# Designing an antibody Fv against a DUF6504 protein

The target is a DUF6504 domain-containing protein from Nocardiopsaceae, possibly a single domain of it.

Target sequence: MYGAPVTVRAHEGRPERFVWEGRAYTVHRIFDQWASVRSDHAPVRGGTVPKRWFWRVEAGAEGDRGVYELTHDLPSGQWTLVKV

Starting Fv, numbered sequentially along each chain: VH: QVQLVQSGAEVKKPGASVKVSCKASGYTFTDDNVHWVRQAPGQGLEWMGTILPYHGRTNYAQKFQGRVSMTRDTSTSTVYMELSSLRYEDTAVYYCARNDRERIRRRSTPTANSFEYWGQGTLVTVSS VL: QSVLTQPASVSGSPGQSITISCTGTSSDDDFLHFISWYQQHPGKAPKLMIYEVSKRPSGVSSRFSGSKSGNTASLTISGLQAEDEADYYCFSSADITNKVFGGGTKLTVL

Co-folded model of the target and the binder:
């Protein structure tokens, strides 16, 4: 729902790299992980709140570094991204 | 109101184990990670680890790897911290803590390193 | 191994401003991106005063402010009051298994 769709390469479920706005990012550090078990204000999309993992990471592309939150929707396998 | 209520004080001998409980209320238990922090008498705060109650996954500080086990029981909204092979220097007050949350757009997101909610603390005394 | 270094003590008089520093041992200032500050009165659980460098949780006085520059974060207390006398801890994480408190600073209000 929120954030931009992204392509993520993960190893054992942990995000390692992602492509966003045509740039390849490397995950340098993982700060936090948590689950989203539901949305108390789920939009009309889907009706059922899927299991999701959230990751707060430091990642960089071409020398840039930033903090990102990646969401992994486990049933669909889709990832989304928000820059913090 | 978010509330974290811990089990009572314990006295243990060196080499024993202790299991401290932290019962959560006032929020959806599986939504937020619970952290454990201890404080030896007259000393500073020390982070021990985190449990993710949804799946029971854990992340432990290196110092406690192999000695700490964090678990949860979703039916009672309770997390547990068990510390084994106790030593005199493990005498401390043990706290459970939960992050704050921020509303961003249509989402409520845990904030990093933001332990707004704390249990009352559990004194564990290790003595022979 | 990450370490956060704080002065052991600081003091000030009522009405003054004081600053408590928190310095990382790494030259990577991103280690301090999620720094938070806790106040602890004797016998009580810590209270969150500042998170994400400079944000105040609801209910915390605007007399408390946070900042960082390079590898040092600072907690500033303006208009110092007697009840500000407490221990203060910074906290940050290098990663998901490496989260550390500073050694603590005892603030005395003279």
């Amino acid at each position: 729902m929120y954030g931009a769709p992204v392509t993520v390469r993960a190893h054992e479920g942990r995000p390692e790299r992602f492509v966003w706005e045509g740039r390849a990012y490397t995950v340098h550090r993982i700060f936090d992980q948590w689950a989203s078990v539901r949305s108390d204000h789920a939009p009309v999309r889907g009706g059922t709140v899927p299991k999701r993992w959230f990751w707060r990471v430091e990642a960089g592309a071409e020398g840039d570094r930033g903090v990102y939150e990646l969401t992994h929707d486990l049933p669909s396998g889709q990832w989304t991204l928000v820059k913090v | 109101q978010v509330q974290l209520v811990q089990s009572g004080a314990e006295v243990k001998k060196p080499g024993a184990s202790v299991k401290v409980s932290c019962k959560a209320s006032g929020y959806t238990f599986t939504d937020d990670n619970v952290h454990w922090v201890r404080q030896a008498p007259g000393q500073g705060l020390e982070w021990m680890g985190t449990i993710l109650p949804y799946h029971g996954r854990t992340n432990y500080a290196q110092k406690f790897q192999g000695r700490v086990s964090m678990t949860r029981d979703t039916s009672t909204s309770t997390v547990y911290m068990e510390l084994s092979s106790l030593r005199y220097e493990d005498t401390a007050v043990y706290y459970c803590a939960r992050n704050d949350r921020e509303r961003i757009r249509r989402r409520s997101t845990p904030t990093a390193n933001s332990f707004e909610y704390w249990g009352q603390g559990t004194l564990v005394t290790v003595s022979s | 191994q990450s370490v956060l270094t704080q002065p052991a003590s600081v003091s000030g008089s009522p009405g003054q401003s004081i600053t408590i520093s928190c310095t990382g041992t790494s030259s990577d200032d991103d280690f301090l991106h999620f720094i938070s500050w806790y106040q602890q009165h004797p016998g009580k659980a810590p209270k969150l005063m500042i998170y994400e460098v400079s944000k105040r949780p609801s209910g915390v006085s605007s007399r408390f402010s946070g900042s960082k520059s390079g590898n040092t974060a600072s907690l500033t207390i303006s208009g110092l009051q007697a009840e500000d006398e407490a221990d203060y801890y910074c906290f940050s994480s290098a990663d998901i298994t490496n989260k550390v408190f500073g050694g603590g600073t005892k603030l005395t209000v003279l």

Nothing here is measured: the structures are predictions, and each outcome comes from comparing how computed interfaces rank.

## CDR-L3 and the VH loops

What happens with R to N at VH position 57 and I to V at VL position 96?

Result: The variant ranks worse, so the starting design remains the incumbent. In CDR-H2, N57 avoids the arginine's possible repulsion from target R14, but gives up target W53 and only grazes Q33. In CDR-L3, V96 keeps the backbone hydrogen bond to target I30 but loses isoleucine's contact with F31 and Q33. Both side chains are shorter, and either could be responsible.

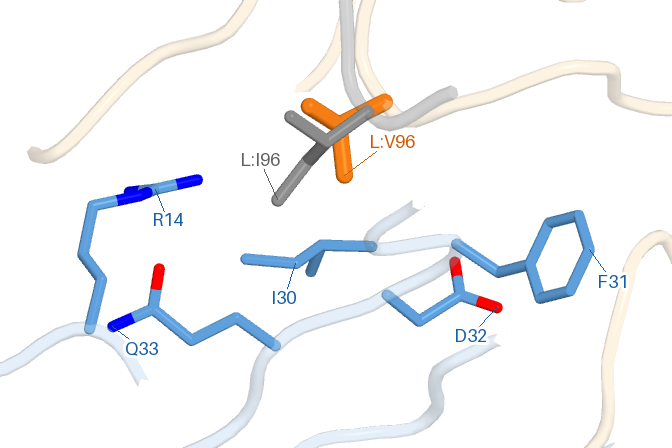
VL I to V at position 96 beside target I30, F31, D32 and Q33, with the old side chain gray, the new one orange and the target blue. Here and below, any dashes link polar atoms that lie close in one sampled model; the text goes by what most predictions agree on, which may be fewer bonds.

How does the design take T to F at VH position 30 and R to M at VH position 105?

Result: This is a predicted loss, and neither replacement is kept. In CDR-H1, T30 brushes target V37, while F30 finds no lasting partner. In CDR-H3, R105 rests against target Y2, while M105 only skims S39. The Fv also repositions, which makes the cause hard to assign.

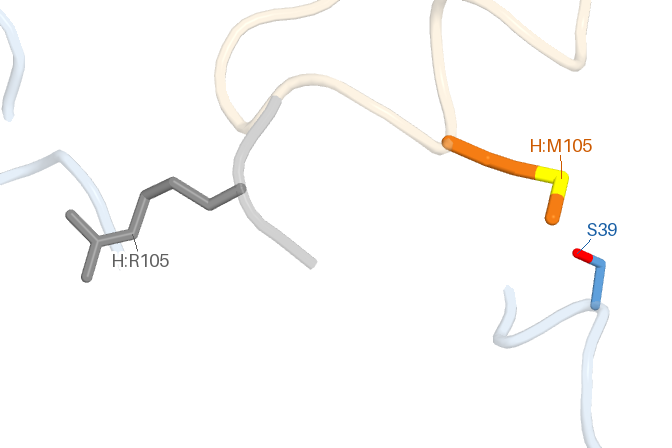
VH R to M at position 105 near target S39, with the old binder laid onto the new pose.

What about I to Y at VL position 96, alone?

Result: It ranks far worse and is discarded. I96 nestles against target I30 to Q33, and with tyrosine the model cannot place the Fv reliably. A large, rigid ring may not fit where the two backbones meet.

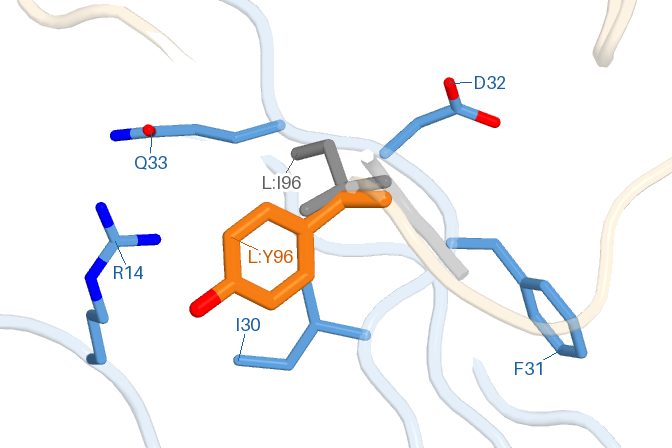
VL I to Y at position 96, with target R14 and I30 to Q33.

What does P to I at VH position 110 do?

Result: The predicted loss is large, so proline stays. P110, in CDR-H3, lies against target W34 and makes a backbone hydrogen bond to R56. With isoleucine, no dependable binding mode emerges. Proline restricts the backbone and stacks well on aromatic rings, and hydrophobic bulk alone probably cannot replace that.

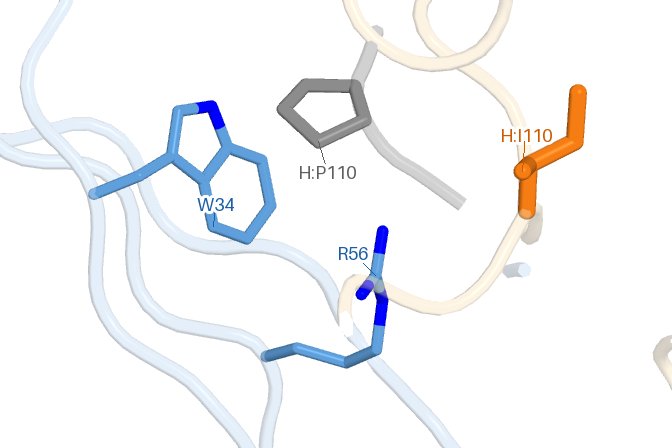
VH P to I at position 110, laid onto the earlier pose beside target W34 and R56.

How do L to I at VH position 52 and H to N at VL position 33 fare?

Result: The ranking is essentially unchanged, and the incumbent stands. In CDR-H2, L52 touches target Q33 and W53, whereas I52 here keeps only Q33. In CDR-L1, N33 loses the histidine's contact with target V67. Either these contacts matter little or the replacements offset each other.

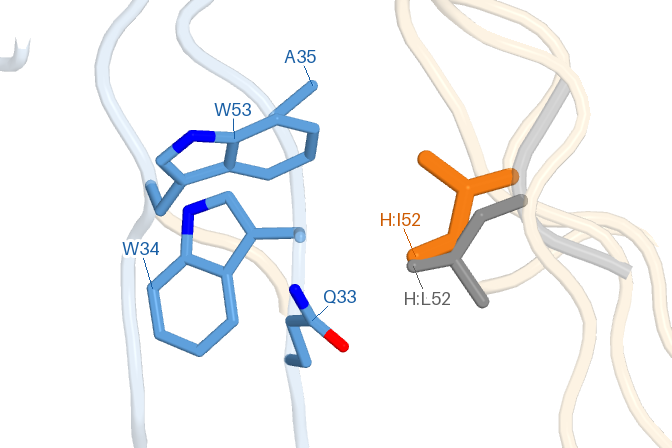
VH L to I at position 52, with target Q33, W34, A35 and W53.

What follows from R to F at VH position 107 and D to F at VL position 95?

Result: The pair ranks far worse and is dropped. R107, in CDR-H3, leans on target Y2 and F54, though it sits near the positive R52. D95, in CDR-L3, lightly touches target I30 and F31. With both phenylalanines the placement is too uncertain to read contacts from, and neither can be singled out.

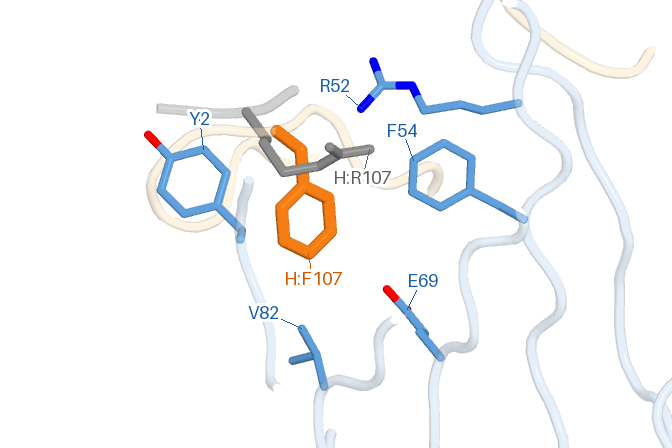
VH R to F at position 107, laid onto the earlier pose near target Y2, R52 and F54.

## The VL loops and the strand from R29 to D32

What is the effect of D to G at VL position 30 and A to F at VL position 94?

Result: This is a predicted gain, and the variant becomes the incumbent. D30, in CDR-L1, presses against target E58, bringing negative charges together, and glycine removes that contact. F94, in CDR-L3, keeps alanine's backbone hydrogen bond to target R29 without adding a clear new partner. Relief of repulsion is a plausible explanation, but neither replacement is tested alone.

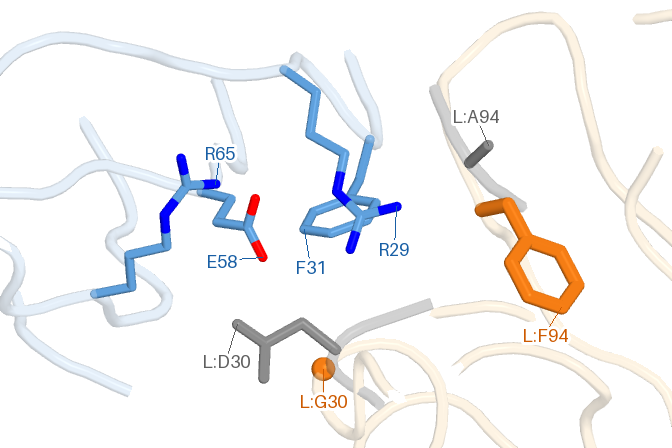
VL D to G at position 30 and A to F at position 94, with target R29, F31, E58 and R65.

On this new incumbent, what does I to L at VL position 96 change?

Result: The two rank about level, and isoleucine stays. L96 preserves the backbone bond to target I30 and the contact with I30 and D32. It loses target F31, whose backbone gains a hydrogen bond from VL S93. The site seems to tolerate an aliphatic side chain of the same size.

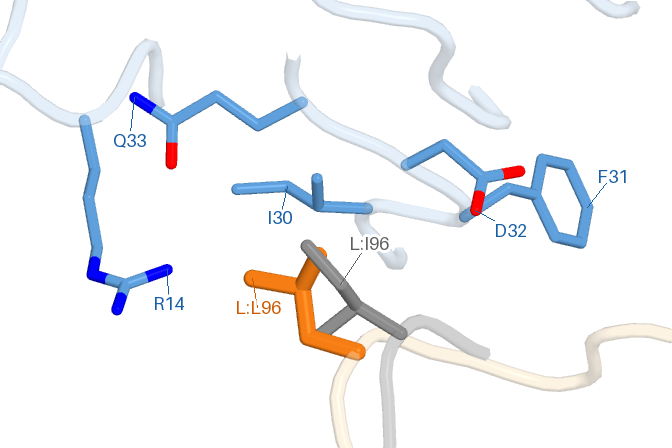
VL I to L at position 96, with target R14 and I30 to Q33.

What happens with F to L at VL position 34 and D to P at VL position 95?

Result: A large predicted loss rules the pair out. F34, in CDR-L1, covers target F31, R56 and V67, while D95 sits at the fringe of R29 to F31. The variant has no trustworthy docked structure. Leucine may cover too little of the patch, or proline may distort CDR-L3 between its backbone bonds at positions 94 and 96.

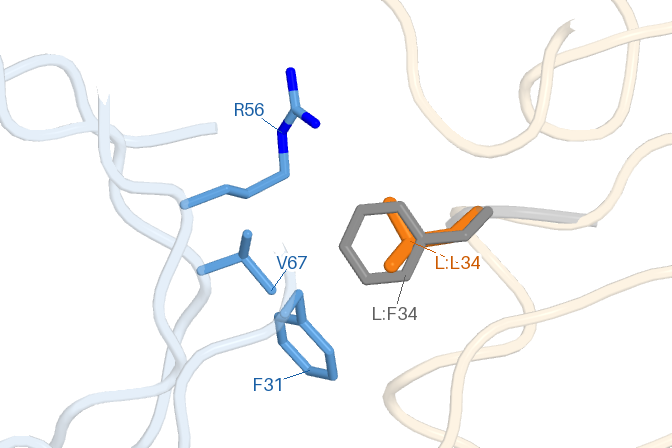
VL F to L at position 34, laid onto the earlier pose beside target F31, R56 and V67.

What about D to W at VL position 95, alone?

Result: It ranks far worse, so aspartate remains. The model again fails to settle the Fv on the target, which the light contacts of D95 do not explain. Aspartate may support the loop's shape or complement nearby target R29, roles that phenylalanine, proline and tryptophan could all fail to fill.

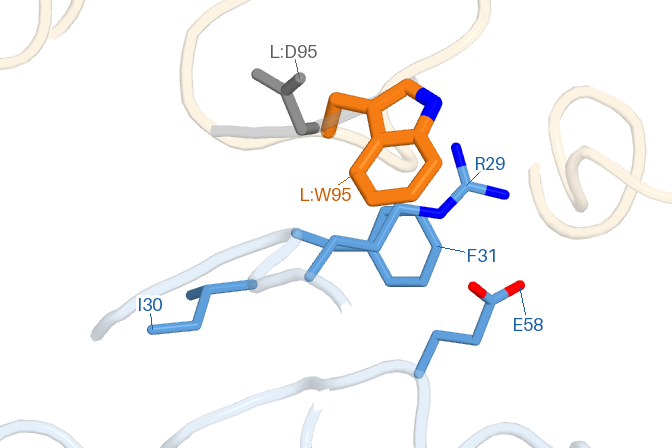
VL D to W at position 95, laid onto the earlier pose with target R29, I30, F31 and E58.

How does the design respond to D to Q at VL position 28 and K to V at VL position 99?

Result: The predicted loss is large, and both are rejected. D28, in CDR-L1, forms a salt bridge with target R29, despite lying near E58. K99, in CDR-L3, forms one with target D32 and hydrogen-bonds to the F31 backbone. Neither neutral replacement holds on to the target. The Fv moves, and VH R101 pairs with target D32, but VH P110 leaves W34 and R56. At least one of the original charges probably helps set the orientation.

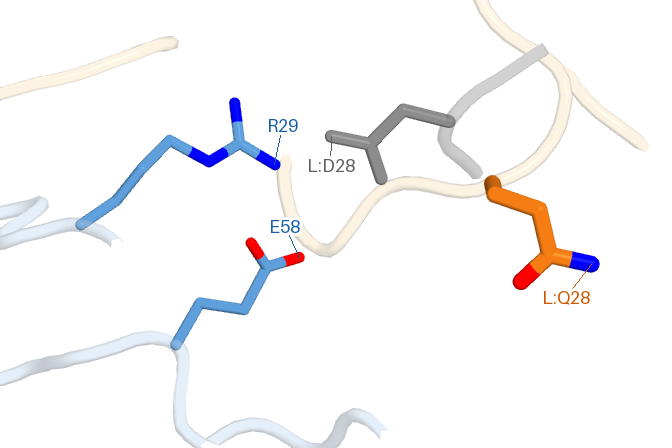
VL D to Q at position 28, with target R29 and E58.

## The loops around W34, W53 and R56

What do N to S at VH position 99 and S to D at VH position 108 do?

Result: The variant ranks worse and is set aside. Both positions are in CDR-H3. N99 rests against target W34, a contact the shorter serine loses, while position 108 has no stable partner before or after. The binding orientation changes too, so the cause could be the lost contact or an altered loop shape.

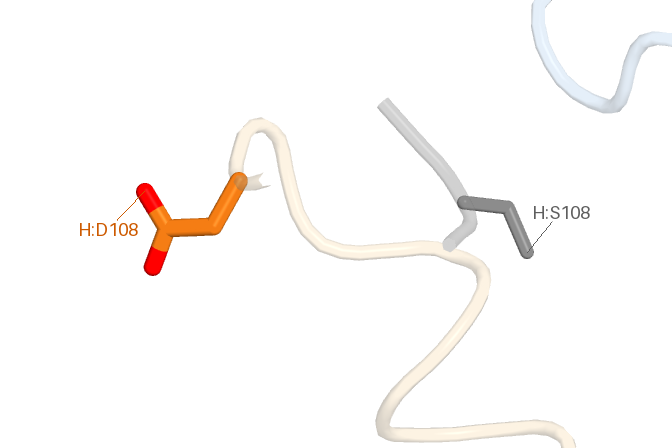
VH S to D at position 108, with the old binder laid onto the new pose and no target residue close enough to draw.

What comes of Y to F at VH position 54 and F to L at VL position 34?

Result: The combination falls far below the incumbent, which stays. In CDR-H2, F54 keeps the tyrosine's contact with target A35 and K51 but loses V37. VL L34 keeps target F31 and R56 but loses V67. VH L52 and R57 also come away from target W53. Both variants with VL L34 fare badly, which suggests a need for the aromatic ring, though each carries a second replacement.

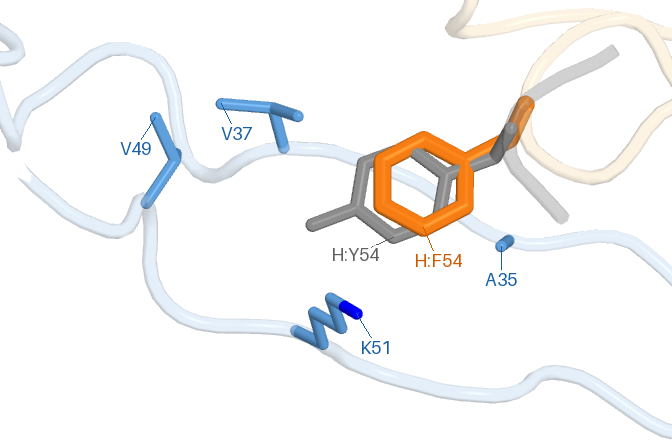
VH Y to F at position 54, with target A35, V37, V49 and K51.

How do D to A at VH position 31 and T to S at VH position 111 compare with the incumbent?

Result: They give a predicted loss and are not carried forward. D31, in CDR-H1, skims target W34, A35 and V37, and alanine reaches only A35. T111, in CDR-H3, brushes target W34 and R56, and serine reaches only R56. The Fv resettles, gaining a salt bridge from VL E52 to target R56 but losing contacts with A35, W53 and F31. These peripheral residues may help position their neighbors.

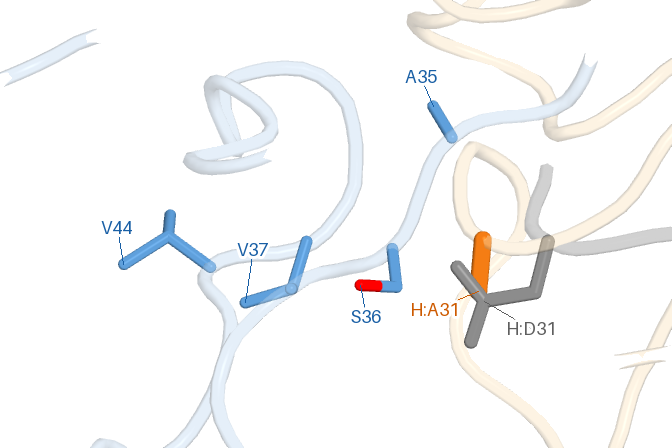
VH D to A at position 31, with target A35, S36, V37 and V44.

What does T to G at VH position 111 do alone?

Result: It ranks worse, and threonine is retained. Like serine, glycine grazes target R56 but no longer touches W34. Next door, VH P110 loses its backbone hydrogen bond to target R56. Threonine's branched side chain may steady this stretch of CDR-H3.

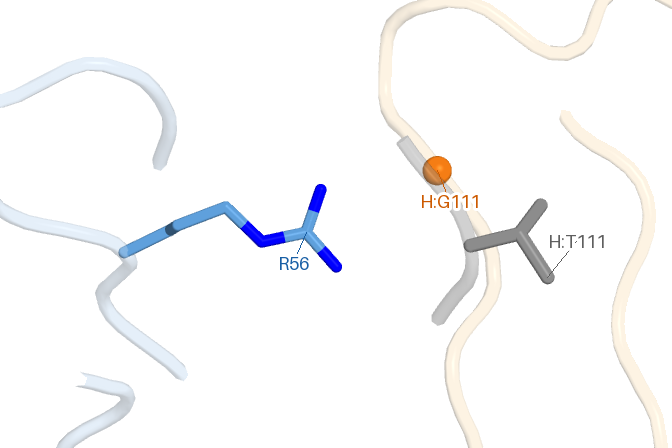
VH T to G at position 111, beside target R56.

What happens with L to I at VH position 52, alone?

Result: The variant ranks better and takes over as the incumbent. I52 touches target Q33 and W53 just as leucine does, so the contacts do not explain the predicted gain. Branching nearer the backbone may give a subtly better fit. The earlier tie could mean that H to N at VL position 33 masked a benefit, although the background design also differs.

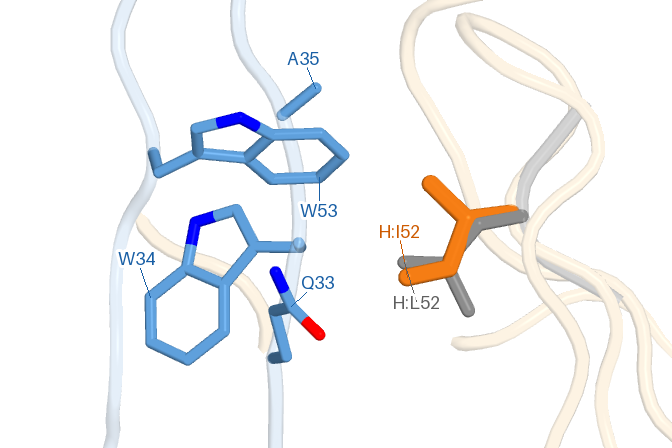
VH L to I at position 52, with target Q33, W34, A35 and W53.

## What this target wants

The best design carries D to G at VL position 30, A to F at VL position 94 and L to I at VH position 52. It ranks far better than the start, and its predicted interface is moderately confident.

Final sequence: VH: QVQLVQSGAEVKKPGASVKVSCKASGYTFTDDNVHWVRQAPGQGLEWMGTIIPYHGRTNYAQKFQGRVSMTRDTSTSTVYMELSSLRYEDTAVYYCARNDRERIRRRSTPTANSFEYWGQGTLVTVSS VL: QSVLTQPASVSGSPGQSITISCTGTSSDDGFLHFISWYQQHPGKAPKLMIYEVSKRPSGVSSRFSGSKSGNTASLTISGLQAEDEADYYCFSSFDITNKVFGGGTKLTVL

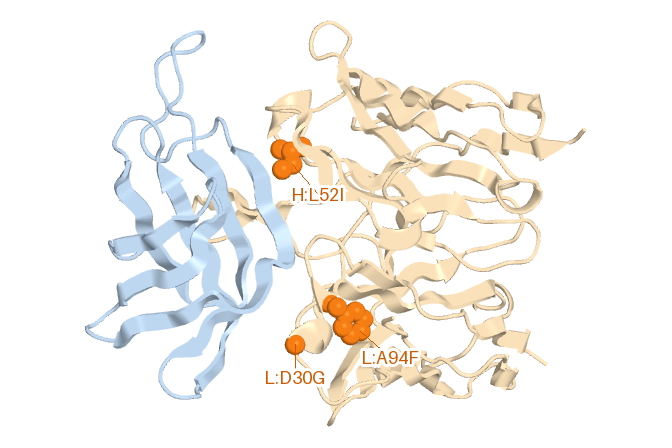
The final complex, with the target pale blue, the binder pale orange and the side chains that differ from the start as orange spheres.

Along target R29 to Q33, the predictions favor a CDR-L3 that hydrogen-bonds through its backbone at VL positions 94 and 96. Position 96 suits isoleucine or leucine, and position 95 does best as aspartate. Complementary charges flank this strand, with VL D28 facing target R29 and VL K99 facing target D32. Near target E58, glycine at VL position 30 is favored over aspartate, at least alongside VL F94.

Around target W34 and R56, the predictions favor VH P110 with T111 beside it, and isoleucine at VH position 52 against target Q33 and W53. They also support keeping aromatic VL F34 over target F31, R56 and V67, and VH Y54 against target A35, V37 and K51, though neither is tested alone.

The predictions argue against tyrosine at VL position 96, tryptophan at VL position 95, isoleucine at VH position 110 and glycine at VH position 111. They also disfavor removing both VL salt bridges together.